Q: The target is an isochorismatase of siderophore biosynthesis from Alteromonadales, possibly just one domain of it: MPLPKNISDPMPREALFINTTDRQFESEPGLSYQWLYDKVQALIEDYELDPEENLLIYGLDSLRMMRLASEFNKLGIRVTFEELGHEPTVVNWWALLQKKQKAIFIG
The starting minibinder is: EEEEEEDDDDDDDEEIKKQFKDFAKSLQKLLRDKAANGDDDDDEDDEIIRNWIILLKSFLRYLKRNGGDPELIELVEKILRT

Computed backbone of the complex, before any changes:
């Protein structure tokens, strides 16, 4: 009896559920994981983005990462190019952004 | 006291140069510390260094293609030889 593993309780990805009810993942309504994912996906349009993959393998370059760092800083999130380059994955970048947002909120 | 002229250079370009200089200093310090300590077993440091070297090479290519600051190019090339 293999395989009830594909019990698709389908995560409704575009779902109104995520935007309206789940506060766990979003302290601030302006930034979301999906927003970050879409932003990075646009930079690597030749590939389907894997959030755990090293973005340098997709050919993401220093200039784009520096501009991303600047863009985050304009939003008030003080990340550095060094920090983005430390582990350049969408998962790590999201965790980094959330950590920095917490630091701003506290103080 | 220095004042930048905003119309002579793109502010974005100066910000990128500053980010890179800070990055290059951090990389130089990491490489010197690793050499001085005699290869601590730092798998995380090795991955960080590898990622940063790839980024450094990417930036060097940008600088050469766009006529970047020659002193910055020389610094990058010096670091890459290490």
């Amino acid at each position: 009896m293999p395989l009830p593993k594909n019990i698709s309780d389908p995560m409704p990805r575009e779902a109104l559920f995520i935007n309206t009810t789940d506060r766990q993942f979003e302290s601030e309504p302006g930034l979301s994981y999906q927003w970050l994912y879409d932003k990075v996906q646009a930079l690597i349009e030749d590939y389907e983005l894997d959030p755990e993959e090293n973005l340098l393998i997709y050919g993401l370059d220093s200039l784009r990462m520096m501009r991303l760092a600047s863009e985050f800083n304009k939003l008030g999130i003080r990340v550095t190019f060094e920090e983005l380059g430390h582990e350049p994955t969408v998962v790590n970048w999201w965790a980094l952004l959330q950590k920095k947002q917490k630091a701003i909120f506290i103080g | 006291e220095e004042e930048e002229e905003e119309d002579d250079d793109d502010d974005d370009d100066e910000e990128i140069k500053k980010q890179f200089k800070d990055f290059a200093k951090s990389l130089q310090k990491l490489l010197r510390d690793k050499a001085a300590n005699g290869d601590d077993d730092d798998d995380e440091d090795d991955e960080i260094i590898r990622n940063w070297i790839i980024l450094l090479k990417s930036f060097l290519r940008y600088l050469k293609r766009n006529g970047g600051d020659p002193e910055l190019i020389e610094l990058v090339e010096k670091i890459l030889r290490t």

A: All the structures and binding changes here come from computational prediction, not measurement.

Q: F20L replaces binder Phe20, which rests against target Met66. Is the prediction better, worse or a tie?

A: Worse, so the starting design stays the reference. Leucine still reaches Met66, but binder Gln19 loses its hydrogen bond to target Ser70. The larger ring may help position this part of the first helix.

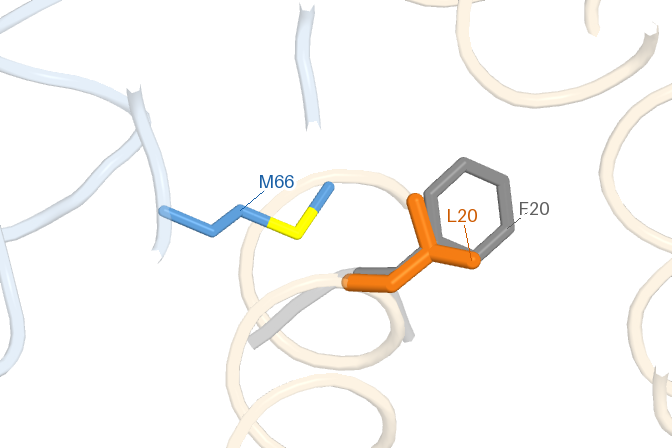
F20L beside target Met66, with the old side chain in gray, the new one in orange and the target in blue. Each close-up shows one of several predicted models, with close polar atoms joined by dashes; the discussion ignores those that don't recur across predictions.

Q: Binder Tyr62, in the second helix, lies against target Leu63. Is binding preserved in Y62L?

A: No, predicted binding falls. Leucine keeps the contact, so the cause is unclear, though a broad ring may cover Leu63 better.

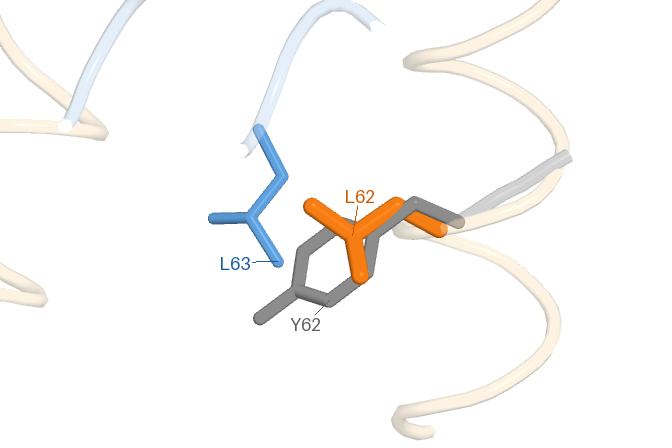
Y62L beside target Leu63.

Q: Next come F23V, I54T and L56F. Binder Phe23 meets target Phe81 and Glu82, binder Ile54 meets target Leu56, and binder Leu56 grazes target Ser62. Weaker or stronger?

A: Weaker, the model suggests. All three keep their partners, but binder Gln19 loses its hydrogen bonds to the target. Smaller side chains at 23 and 54 may bury less surface, though no substitution is isolated.

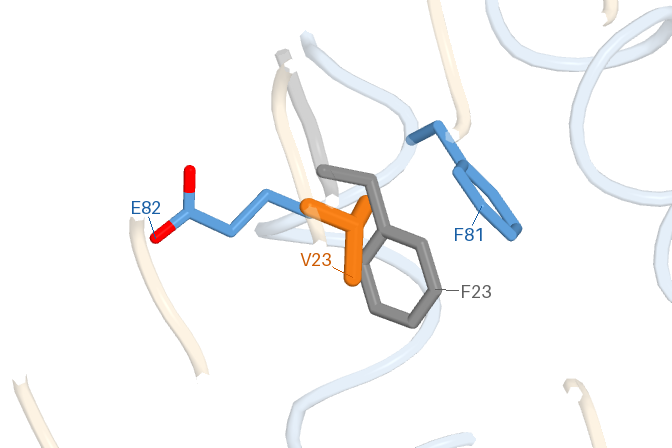
F23V with target Phe81 and Glu82.

Q: How would you tag Q19E, E47R, I48V and Y62V together? Binder Gln19 hydrogen-bonds to target Ser70 and the Met66 backbone. Binder Glu47 has no steady partner, while Ile48 and Tyr62 touch target His86 and Leu63, respectively.

A: Predicted worse. Glu19 shifts to target Thr80 and Phe81, Val48 keeps its contact, and Val62 hardly reaches Leu63. Binder Asp12 trades its salt bridge with target Arg67 for one with Lys74. The first helix seems to sit differently.

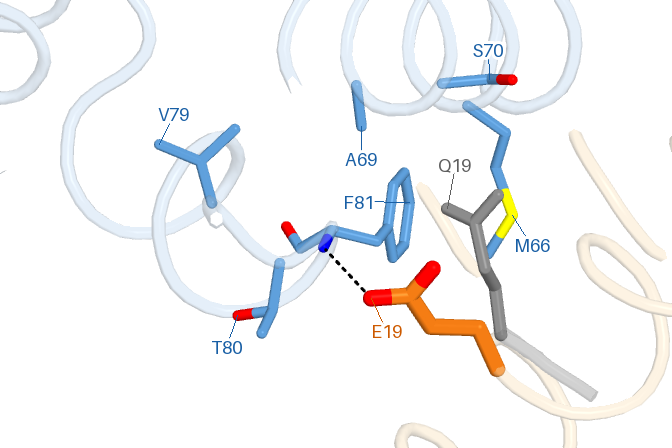
Q19E with target Met66, Ala69, Ser70, Val79, Thr80 and Phe81.

Q: Does binding hold up with I48T, where the binder's isoleucine leans on target His86?

A: It holds and is predicted to improve, so this mutant becomes the reference. Threonine keeps the contact and adds a hydrogen bond to His86. Its hydroxyl probably suits the polar ring better than pure hydrocarbon does.

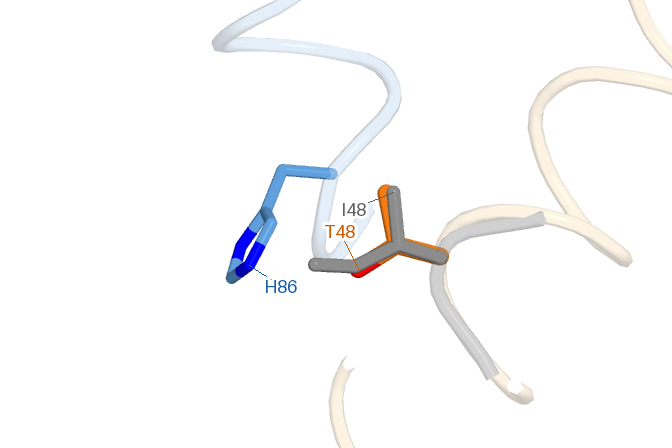
I48T beside target His86.

Q: Now Q19E alone. Binder Gln19 touches target Met66 and Phe81, and hydrogen-bonds to Ser70 and the Met66 backbone. Weaker or stronger?

A: Weaker in the prediction. Glu19 only brushes target Thr80 and Phe81, while binder Asp12 and Ile16 lose target Arg67 and Leu63, respectively. Glutamine can donate a hydrogen bond to a backbone carbonyl and charged glutamate cannot, which likely matters here.

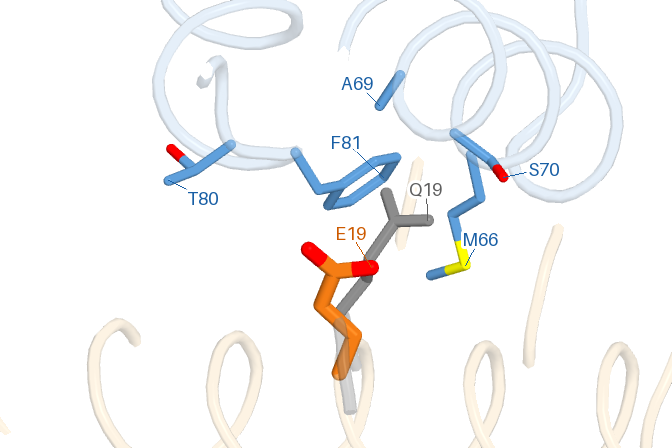
Q19E with target Met66, Ala69, Ser70, Thr80 and Phe81.

Q: Take I16L, S26G, L55M and S58M. Binder Ile16 covers target Leu63 and Met66, and binder Leu55 nestles among target Leu56, Ser62, Met65 and Phe81. Binder Ser26 and Ser58 hydrogen-bond to target Glu82 and Ser62, respectively. Better, worse or a tie?

A: Far worse by prediction, with no reliable placement of the binder, so the new contacts are unknown. Losing both hydroxyls while reshaping two hydrophobic contacts may be too much at once.

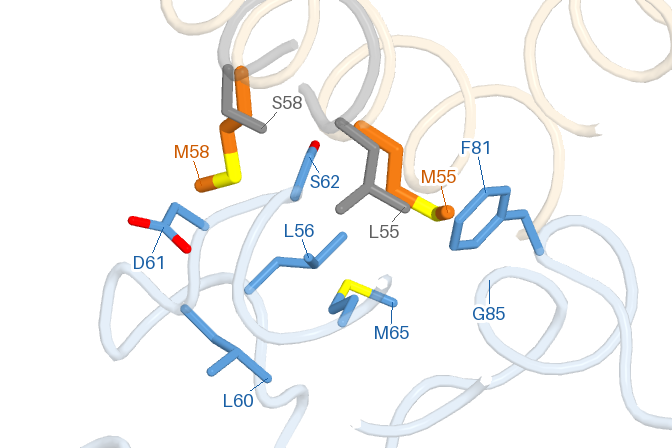
L55M and S58M with target Leu56, Leu60, Asp61, Ser62, Met65, Phe81 and Gly85.

Q: Is binding preserved with D12A, N51D and L55K? Binder Asp12 pairs with target Arg67, binder Asn51 hydrogen-bonds to target Asn54 and the His86 backbone, and binder Leu55 occupies that mostly hydrophobic patch.

A: No, predicted binding drops sharply, and the model settles on no trustworthy arrangement. Plausible costs include burying lysine's charge, removing the salt bridge and losing asparagine's hydrogen-bond donor.

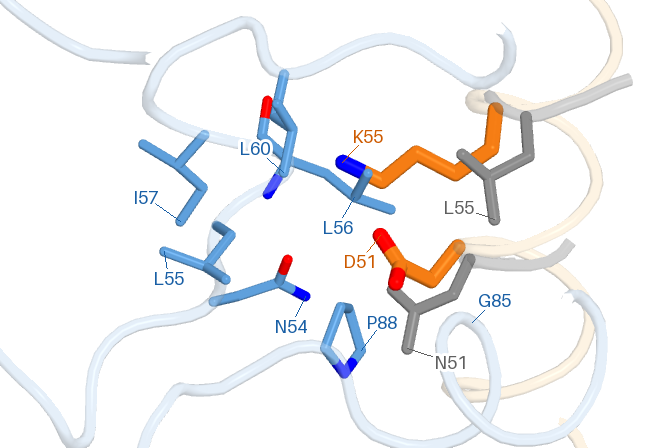
L55K and N51D, laid onto the earlier design's pose, with target Asn54, Leu55, Leu56, Ile57, Leu60, Gly85 and Pro88.

Q: Would F23M bind more weakly or more strongly? The binder's ring sits against target Phe81 and Glu82.

A: More weakly, according to the model. Methionine reaches both, but binder Gln19 loses its bond to the target's Met66 backbone. As valine may also have shown, this spot seems to favor an aromatic ring beside Phe81.

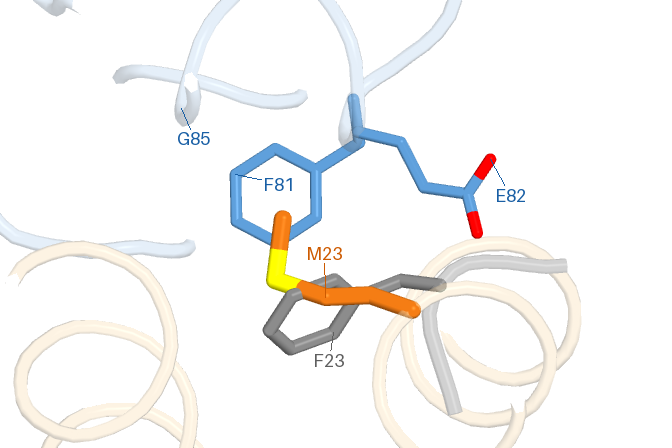
F23M with target Phe81, Glu82 and Gly85.

Q: What is the tag for E1S, E47R and W52Y? Binder Glu1 and Glu47 have no steady partners. Binder Trp52 lies on target Glu82 and Gly85, hydrogen-bonding to their backbones.

A: Predicted better, and all three substitutions enter the reference. Tyr52 gives up the Gly85 bond but adds contact with target His86, whose backbone now bonds to binder Thr48. Ser1 and Arg47 find no lasting partners. The slimmer ring may fit better, although reduced negative charge could also contribute.

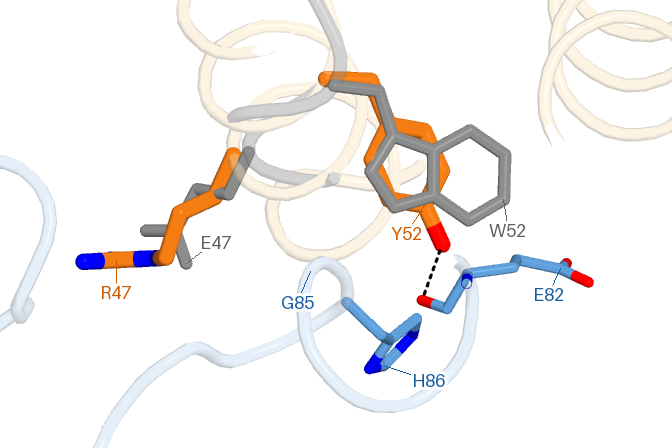
W52Y and E47R with target Glu82, Gly85 and His86.

Q: Does binding survive E15I, Y52R, F59I and Y62H? Binder Glu15 grazes target Ser70, and binder Tyr52 spans target Glu82, Gly85 and His86. Binder Phe59 touches target Ser62 and Met66, and binder Tyr62 touches target Leu63.

A: It is predicted to fall steeply. Arg52 gains a salt bridge with Glu82 and a hydrogen bond to His86, and His62 keeps its contact. But Ile59 leaves Met66, Ile15 has no steady partner, and binder Asp12, Ile16 and Gln19 all lose contacts. The new charge pair apparently cannot offset those losses.

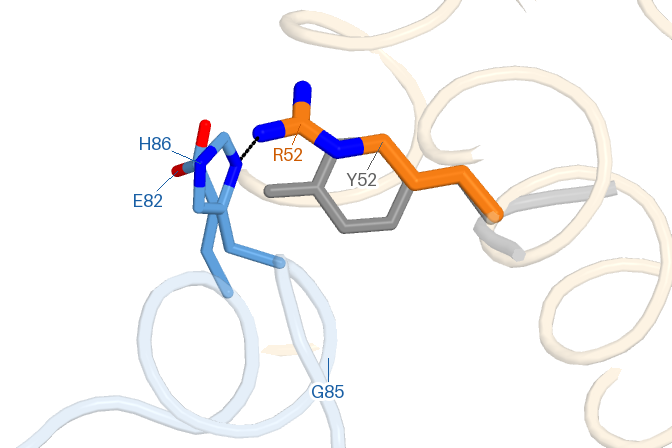
Y52R with target Glu82, Gly85 and His86.

Q: Consider E4L, D8L, D12E and D13I, near the binder's N-terminus. Of the old residues, only Asp12 has a steady partner, target Arg67. Weaker or stronger?

A: Stronger, the model predicts, and this becomes the reference. Glu12 keeps the salt bridge and Leu8 settles against Arg67, while Leu4 and Ile13 make no steady target contact. Leucine may cover arginine's hydrocarbon stem, but the gain belongs to the set.

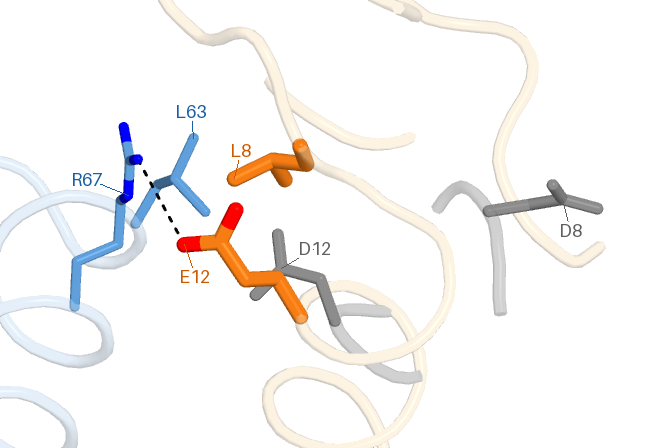
D12E and D8L with target Leu63 and Arg67.

Q: Better, worse or a tie for E6R, L8M, E15L and E44R? Binder Glu6 has no steady partner, and binder Leu8 touches target Arg67. Binder Glu15 now hydrogen-bonds to target Ser70, and binder Glu44 touches target His86.

A: Predicted worse. Met8 also reaches target Leu63, but Leu15 cannot keep the hydrogen bond, Arg44 leaves His86, and Arg6 brings like charge near Arg67. Those costs may outweigh the added hydrophobic contact.

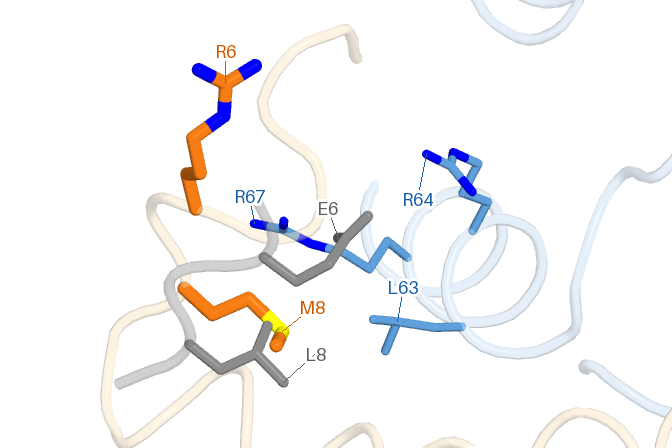
L8M and E6R with target Leu63, Arg64 and Arg67.

Q: Is binding preserved in I16D? The binder's isoleucine covers target Leu63 and Met66.

A: No, the predicted loss is large. Aspartate keeps only Met66, binder Gln19 shifts from target Met66 to Phe81, and binder Glu15 loses its bond to target Ser70. A charge on this hydrophobic surface probably displaces the helix.

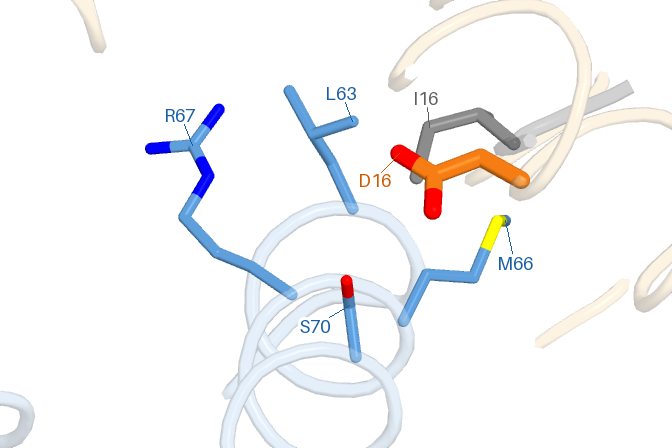
I16D with target Leu63, Met66, Arg67 and Ser70.

Q: Weaker or stronger with I16E, T48S and L55V? Binder Ile16 and Leu55 sit on their hydrophobic patches, and binder Thr48 hydrogen-bonds to target His86.

A: Much weaker by prediction, with no dependable bound structure. Another acid at 16 probably shares aspartate's problem, and valine may underfill the space at 55. Serine's effect can't be separated out.

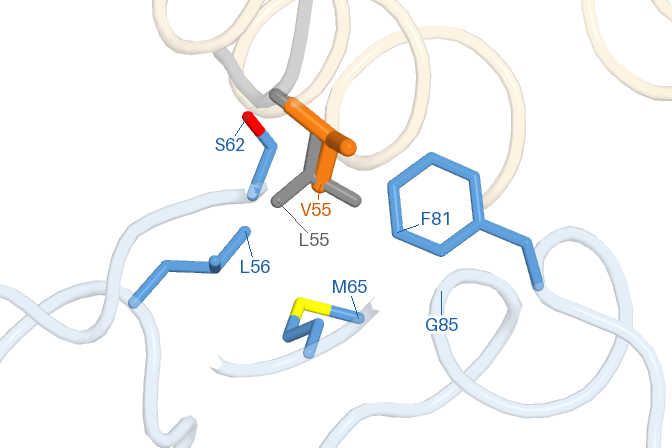
L55V with target Leu56, Ser62, Met65, Phe81 and Gly85.

Q: How would you tag E6P, Q19E, F23M and T48V? Binder Glu6 has no steady partner. Binder Gln19 bonds to target Met66 and Ser70, binder Phe23 meets target Phe81 and Glu82, and binder Thr48 bonds to target His86.

A: Predicted worse. Pro6 remains unpartnered, Glu19 again shifts toward Thr80 and Phe81 on the target, Met23 loses Glu82, and Val48 touches His86 without hydrogen bonding. The salt bridge to target Arg67 also disappears. This fits the earlier results for Q19E and F23M alone.

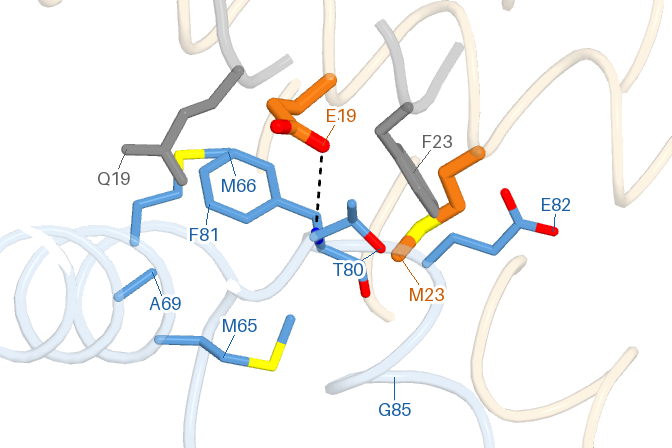
Q19E and F23M with target Met65, Met66, Ala69, Thr80, Phe81, Glu82 and Gly85.

Q: Which design is best overall?

A: The one carrying E1S, E4L, D8L, D12E, D13I, E47R, I48T and W52Y, predicted to bind far better than the start, with a confidently modelled interface: SEELEEDLDDDEIEEIKKQFKDFAKSLQKLLRDKAANGDDDDDEDDRTIRNYIILLKSFLRYLKRNGGDPELIELVEKILRT

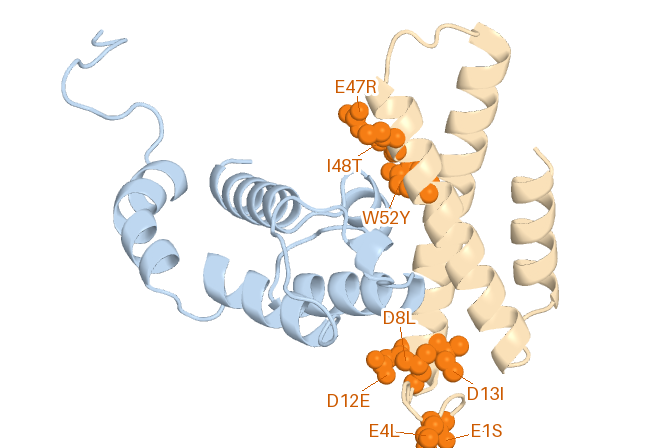
The final complex, with the target pale blue, the binder pale orange and side chains that differ from the start as orange spheres.

Q: What does this target want from a binder?

A: The predictions favor hydrophobic coverage edged with hydrogen bonds. Single substitutions support binder Ile16 over target Leu63 and Met66, aromatic rings at binder positions 20, 23 and 62, Gln19 bonding to target Met66 and Ser70, and Thr48 bonding to target His86.

Combined mutants give less direct support for binder Leu55 among target Leu56, Met65 and Phe81, binder Phe59 on target Met66, and binder Tyr52 across target Glu82, Gly85 and His86. The same goes for binder Leu8 and an acid at 12 beside target Arg67, and for the hydrogen bonds of binder Glu15, Ser26, Asn51 and Ser58.

The predictions disfavor acids at binder positions 16 and 19, and aliphatic replacements for the rings at 20, 23 and 62. Changing Leu55 also looks risky, since every mutant that does so, always alongside other substitutions, lacks a reliable predicted complex.